# Mutating a minibinder against a Prevotella DUF4136 domain-containing protein

The target is a DUF4136 domain-containing protein from Prevotella, or possibly one domain of it.

Target sequence: MRFLKLMLIAILMVGFASSANAKGYQPAKLYMFGFAASFNDSTVFFTDIQEVNAYVKNDRNHFLADRSVYSYQLRSYLQTTGRSLHPTCVTMYATTRKEAEKKYARLKKKYMPILKGKAKGTNRYFIETIPVSEFTYTVSEPVEQEETQPSR

Starting minibinder: SNDDDAEIEAEVHKKVVKSAVKQIKEELENKGKPITEKNILKIIERRKKVSVWEIALEKYKDEIVKALQ

Backbone model:
Amino acid sequence: MRFLKLMLIAILMVGFASSANAKGYQPAKLYMFGFAASFNDSTVFFTDIQEVNAYVKNDRNHFLADRSVYSYQLRSYLQTTGRSLHPTCVTMYATTRKEAEKKYARLKKKYMPILKGKAKGTNRYFIETIPVSEFTYTVSEPVEQEETQPSR
Amino acid sequence: SNDDDAEIEAEVHKKVVKSAVKQIKEELENKGKPITEKNILKIIERRKKVSVWEIALEKYKDEIVKALQ
């Protein structure tokens, strides 16, 4: 057995990993937050804006890969901590913190008009903020459809 | 960007309708009431008074009714 066989195996393993990243997705630092609410109650949850070294599709739109997986992480957190049984969770993100903050404010404006009407001193919604010390997203490394392709 | 807003609105639309359909069906079945437009709309109007999703429930209420029938 030659040392060359071990080097070829190592090269294949490295090439396999590099090929998955190069073909469909690219890393991107995103400013991410979650919003969650239930059909059945008046509690709304916001996470803090977090930096996530995530992945975006390698195309002209650069949409977040596995966006639904991040939404599931927040849902799982809310369910397992007993804070919400059936939350509808939405994942928001931007490439800058300032843009993420704009999306946060726009979400409040667009979908929660009662919060805008608090000038009367009554608010029917209970707003709970989830700090990063309690909930942090775990990066989802997307699986390329050709991730397990044979040796190239 | 504006493309992100459309994607977010589509995600909210899909999730709110799915959640409403599931929970309205369960409530009517638990109460032994028939799944009719009248009974569906009663639940939607009641939940709009307390739900964060008030605007979405009003916007998509016809879709929710159709999905349950």

All structures and outcomes here reflect how a prediction sees the interface, and none comes from a lab measurement.

## E54K

Swapping glutamate for lysine in the binder's third helix is computed to be favorable. The starting design has no reliable docking pose, whereas this mutant settles against the target. Lys54 itself makes no lasting contact there, so a direct interaction does not explain the gain. The charge reversal may act through the binder's own helices or its overall electrostatics. E54K becomes the reference, the design on which further mutations are made and against which they are judged.

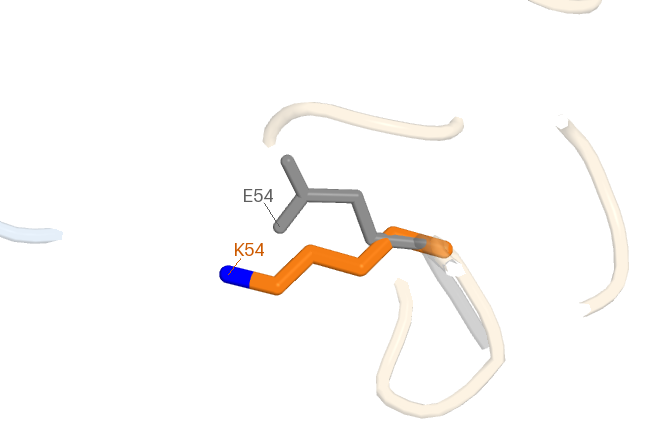
E54K with the old binder laid onto the new pose, old side chain gray and new one orange; target residues, blue in these close-ups, are too distant to appear. In every panel, a dashed line is a polar contact in that particular model; the text goes by what most predictions agree on, which may be fewer bonds.

## D5Y

This mutation is computed to be unfavorable. In the reference, Asp5 in the binder's first helix forms a salt bridge with the target's Lys110. Tyrosine replaces that charge with a bulky neutral ring, and the complex no longer has a dependable pose. Either the lost charge pair or the added bulk could be responsible. Asp5 stays.

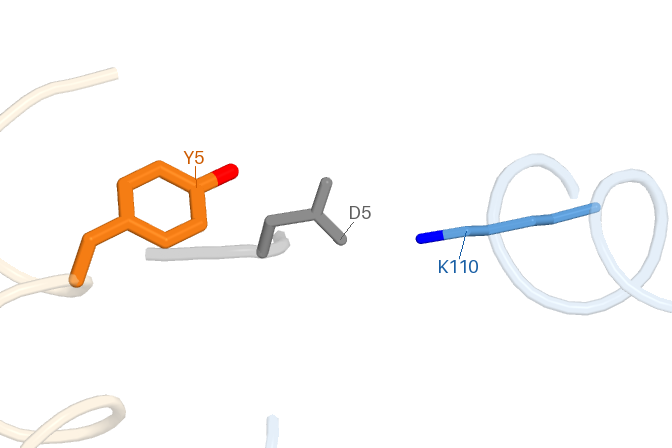
D5Y laid onto the earlier pose, beside the target's Lys110.

## W53N

Asparagine at position 53, in the binder's third helix, is computed to be strongly unfavorable. Trp53 rests against the target's Phe35, Ala37, Thr88 and Val90 and hydrogen bonds to the Ala37 backbone. Asparagine can form hydrogen bonds too, but it is too small and polar to cover this largely nonpolar patch of strands. That probably explains why the mutant cannot be placed with confidence, and it is dropped.

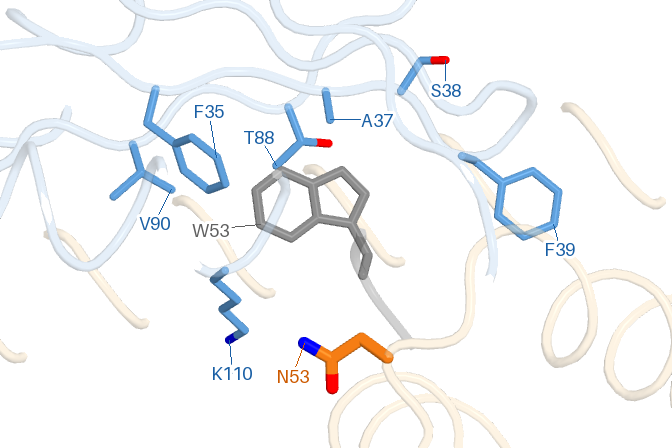
W53N laid onto the earlier pose, with target residues including Phe35, Ala37, Thr88 and Val90.

## V16Q

The computed effect of V16Q is unfavorable. Val16, in the binder's first helix, only grazes the target's Thr88, yet glutamine leaves the binding mode uncertain. So light a contact hardly accounts for the result. Perhaps a longer, polar side chain fits poorly where the helix meets the target, or disturbs the binder's own packing. The reference keeps its valine.

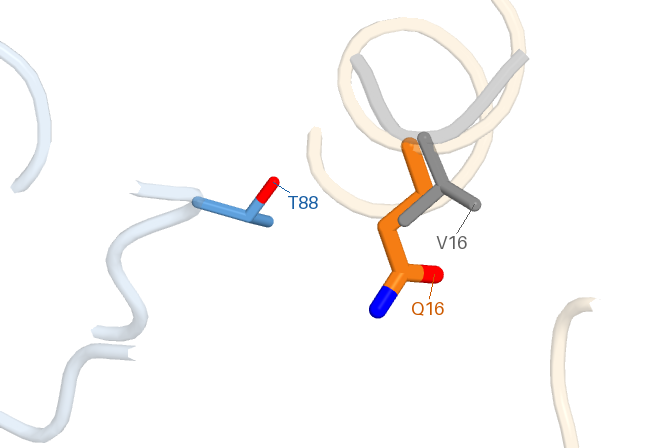
V16Q laid onto the earlier pose, next to the target's Thr88.

## R47S

Shortening Arg47 in the binder's second helix to serine is computed to be favorable. Arginine lies against the target's Phe39 and Asn40 and hydrogen bonds to Asn40. Serine still touches both but loses the hydrogen bond, and the binder's Gln23 also loses its bond to Asn40.

Those losses do not explain an improvement. One possibility is that a long, flexible, positively charged side chain costs more beside this loop than its hydrogen bond returns. The reference is now E54K+R47S.

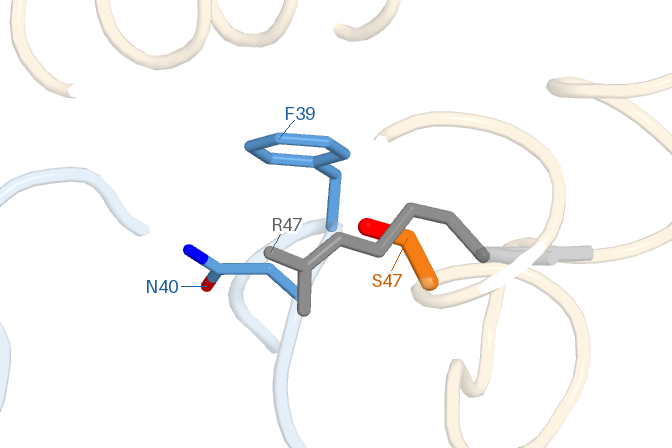
R47S beside the target's Phe39 and Asn40.

## S51Q

Here the computed outcome is strongly unfavorable. Ser51 sits in the binder loop between the second and third helices and hydrogen bonds to the backbone of the target's Phe39. With glutamine, no trustworthy pose remains. A serine hydroxyl bonds at short range, while glutamine carries its polar group farther out and may hold the two chains apart. The mutation is discarded.

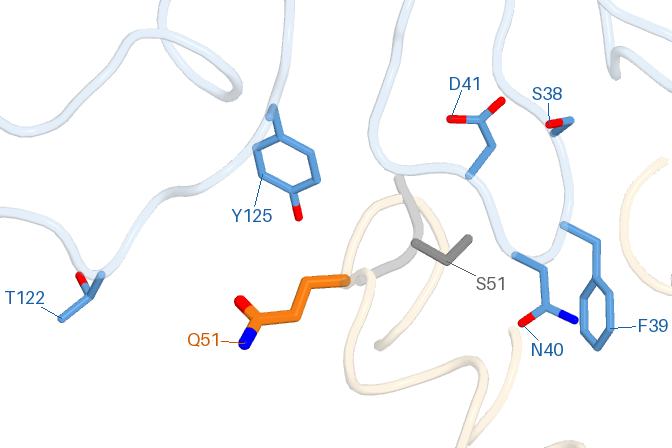
S51Q near target residues including Ser38, Phe39, Asn40 and Asp41.

## S51R

Arginine at the same position is also computed to be strongly unfavorable. The docking again becomes uncertain once Ser51's bond to the target's Phe39 backbone is removed. Arginine has plenty of hydrogen bond donors, and the target's Asp41 is nearby, but neither rescues it. Fit seems to matter more here than polarity alone, and Ser51 is retained.

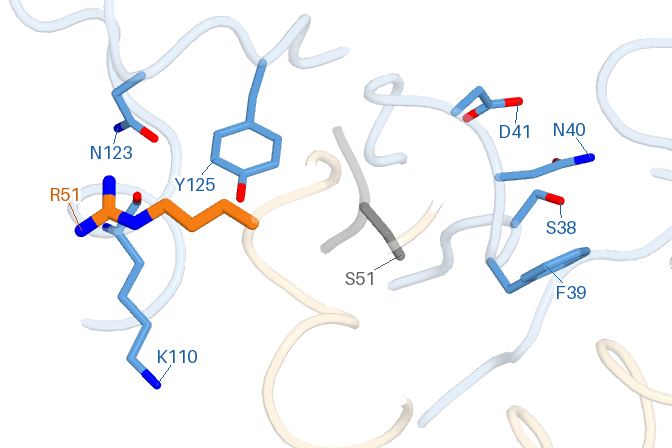
S51R laid onto the earlier pose, with target residues including Ser38, Phe39, Asn40 and Asp41.

## V12L

Enlarging Val12 in the binder's first helix to leucine is computed to be unfavorable. Valine just brushes the target's Val90, and leucine packs against it properly. However, the binder's Glu7 loses contact with the target's Arg67. The larger side chain may nudge the helix out of place, a reminder that closer packing at one position need not help the whole interface. Val12 stays.

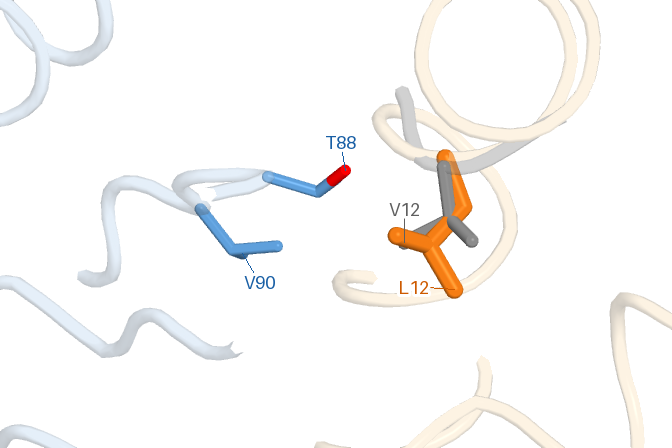
V12L facing the target's Thr88 and Val90.

## S51L

Leucine in the binder's loop is computed to be strongly unfavorable. Its side chain cannot replace Ser51's hydrogen bond to the target's Phe39 backbone, and the mutant has no convincing pose. Neutral polar, charged and hydrophobic replacements have now all fared badly, and all are larger than serine. The position probably needs a small residue, although these mutants cannot separate size from the value of the hydroxyl. The reference is unchanged.

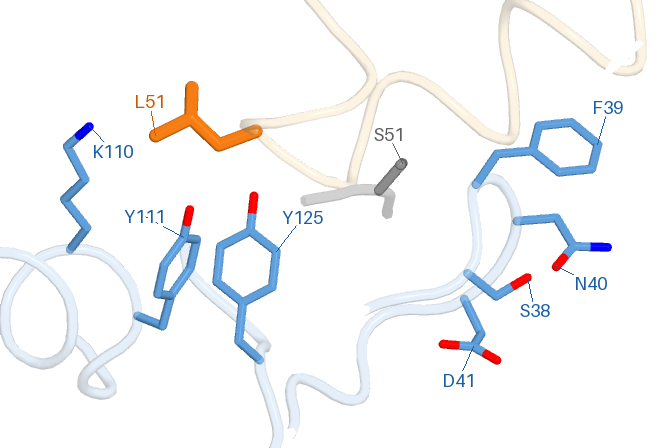
S51L laid onto the earlier pose, with target residues including Ser38, Phe39, Asn40 and Asp41.

## A20L

A20L is computed to be unfavorable by a large margin. Ala20, in the binder's first helix, packs against the target's Phe39, and with leucine the pose is no longer well defined. Leucine is chemically a good partner for an aromatic ring, so the likely problem is space. A methyl group may be all that fits between the helix and Phe39. Alanine is kept.

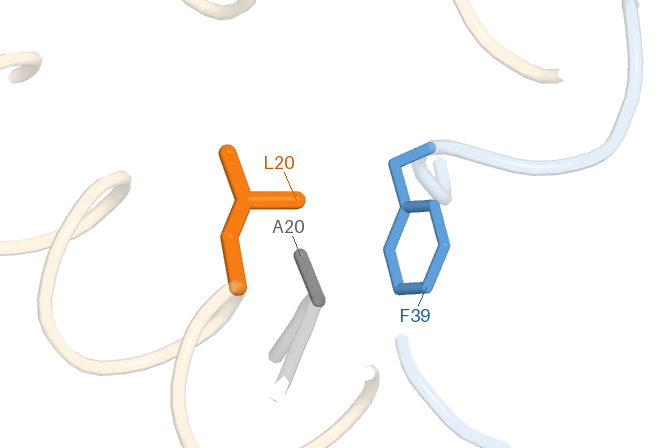
A20L against the target's Phe39.

## K15F

Phenylalanine at position 15 of the binder's first helix is computed to be strongly favorable. Lys15 hydrogen bonds to the target's Ser71 and Cys89 backbone and touches Thr88. Phe15 gives these up and lies against Ser68, Ser71 and Tyr72 on a target helix. A rigid ring probably covers this surface better than lysine does, without having to bury a charge.

The contacts change along the rest of the binder helix too. Binder Asp5 and Glu9 gain salt bridges to target Arg106 and Lys110, respectively, and binder Ile8 now packs against Arg106. Meanwhile, binder Glu11, Gln23 and Ile24 lose their respective contacts with target Ser71, His86 and Phe39. Some of the gain may therefore come from the helix reseating. The reference becomes E54K+R47S+K15F.

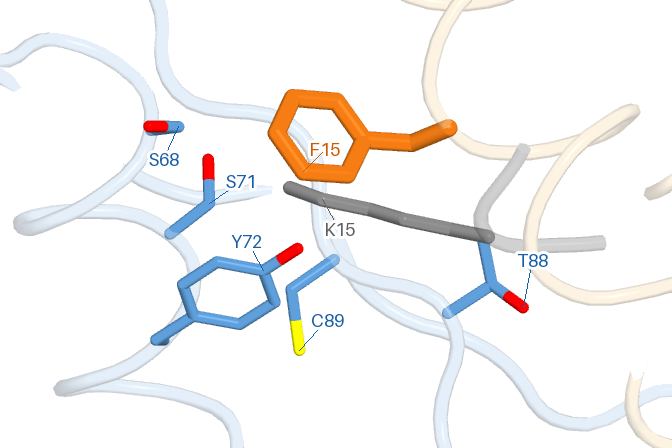
K15F with the target's Ser68, Ser71, Tyr72, Thr88 and Cys89.

## S47W

A second change at binder position 47, to tryptophan, is computed to be favorable. In the current reference, Ser47 touches the target's Phe39 and hydrogen bonds to its backbone. Trp47 also packs against Phe39 but hydrogen bonds to Asn40 instead. The gain comes despite binder Glu9 and Arg46 losing hydrogen bonds to target Tyr111 and Asn40. Binder Lys22 also moves away from target Arg75, which may ease a repulsion.

Since tryptophan does well, bulk alone is unlikely to be arginine's drawback here. Both successful replacements are uncharged, and the indole adds a broad nonpolar face alongside a hydrogen bond donor. E54K+R47W+K15F is the new reference.

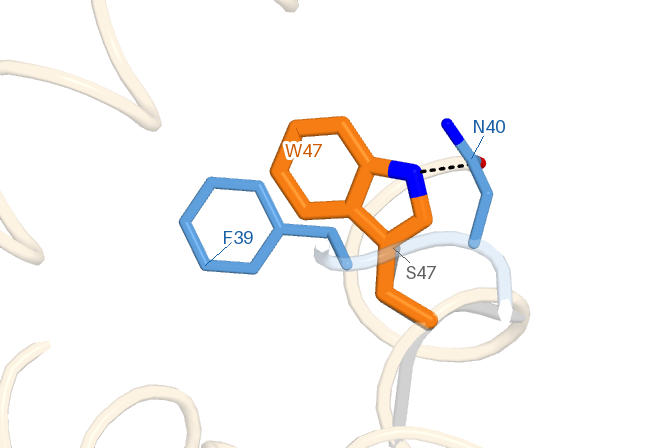
S47W beside the target's Phe39 and Asn40.

## L57S

This mutation in the binder's third helix is computed to be about neutral. Leu57 packs against the target's Phe39, while serine has no persistent target contact. Elsewhere, binder Lys14 and Arg46 gain hydrogen bonds to target Ser68 and Asn40, and binder Ile55 meets target Pro113. These may offset the loss, or Leu57 may simply be a minor partner of Phe39. With no clear gain, leucine stays.

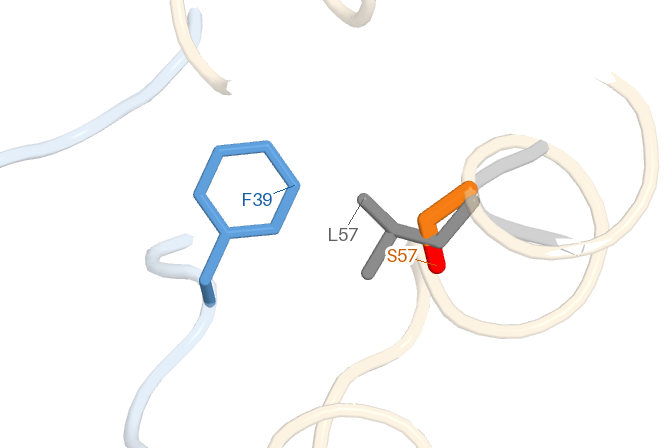
L57S near the target's Phe39.

## D5R

Reversing the charge at binder position 5 makes little computed difference. Asp5 now packs against the target's Arg106 and forms a salt bridge with it, whereas Arg5 has no stable partner and the pose shifts. Binder Asn2 picks up target Asn61, and binder Asp4 trades target Lys103 for Phe63. Binder Glu7 loses its packing against target Arg67 and Met92.

The salt bridge is thus dispensable in this reference. The earlier D5Y result may reflect tyrosine's shape or a less settled interface at that stage. D5R is not carried forward.

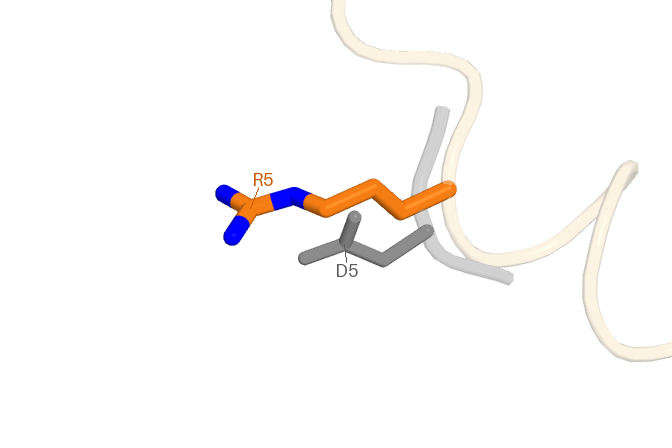
D5R with the old binder laid onto the new pose, and no target residue near enough to be drawn.

## W53F

The computed effect of W53F is roughly neutral. Binder Phe53 covers the same target residues as Trp53, namely Phe35, Ala37, Phe39 and Thr88, but cannot hydrogen bond to the Ala37 backbone. Binder Lys14 gains a hydrogen bond to target Ser68. The backbone of binder Lys49 bonds to target Arg124, although binder Lys54 also comes close to that like charge.

Taken with W53N, this suggests that the aromatic surface matters more than the hydrogen bond. The reference keeps Trp53.

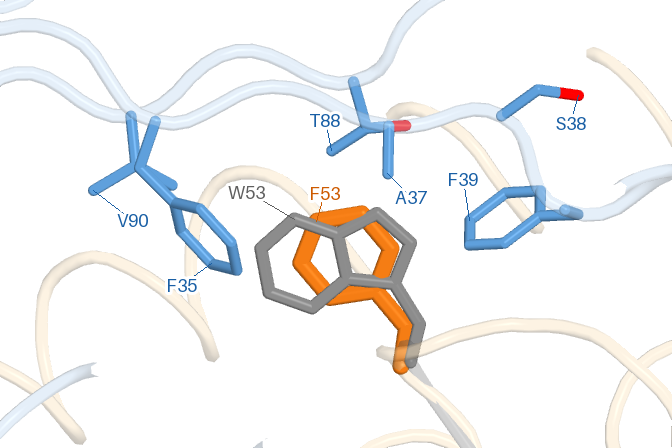
W53F among the target's Phe35, Ala37, Ser38, Phe39, Thr88 and Val90.

## K18Y

Tyrosine at position 18 of the binder's first helix is computed to be neither clearly favorable nor unfavorable. Lys18 hydrogen bonds to the target's Tyr72, while Tyr18 finds no steady contact, and binder Lys22 moves near the like-charged target Arg75. The lost bond appears to count for little. Unlike the ring at position 15, this one gains no packing, and it is not adopted.

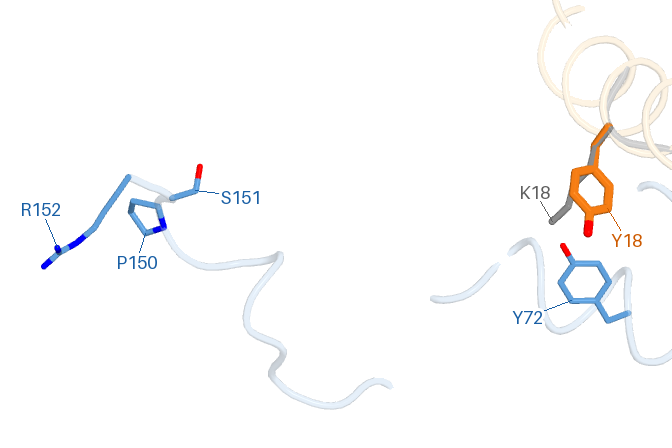
K18Y with the target's Tyr72, Pro150, Ser151 and Arg152.

## The resulting design and what the target wants

The best design overall is K15F+R47W+E54K. It is computed to be far more favorable than the start and has a confidently predicted interface.

Final sequence: SNDDDAEIEAEVHKFVVKSAVKQIKEELENKGKPITEKNILKIIERWKKVSVWKIALEKYKDEIVKALQ

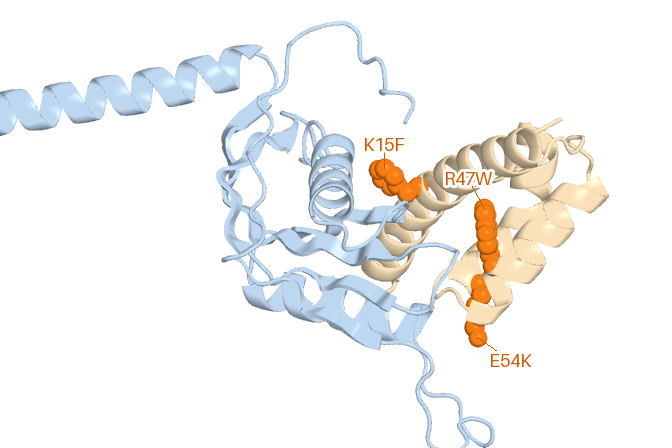
The final complex, with the target pale blue, the binder pale orange and the side chains changed by K15F+R47W+E54K as orange spheres.

The predictions favor aromatic side chains at three binder positions. Position 53 covers the target's Phe35, Ala37, Phe39 and Thr88, and accepts tryptophan or phenylalanine. Phe15 lies against the target's Ser68, Ser71, Tyr72 and Val90. Trp47 meets the target's Phe39 and Asn40, where uncharged residues are preferred to arginine.

Between these anchors, the predictions favor compact residues. Binder Ala20, Val16 and Ser51 all pack around the target's Phe39, with Ser51 bonding to the Ser38 backbone in the final pose, and binder Val12 touches target Tyr111. Binder Val52 contacts a largely hydrophobic target patch including Phe35, Val44 and Tyr111, but is untested.

Binder Asp5, Glu7, Glu9 and Glu11 complement the target's basic Arg67, Lys103, Arg106 and Lys110. Only Asp5 is varied, and it proves replaceable by arginine. Binder positions 18 and 57 also tolerate the changes tried, while lysine is favored over glutamate at 54 for no evident contact reason.

The predictions argue against larger side chains at binder positions 12, 16, 20 and 51, and against a small polar residue at 53. Tyrosine at 5 is also disfavored, at least in the early design.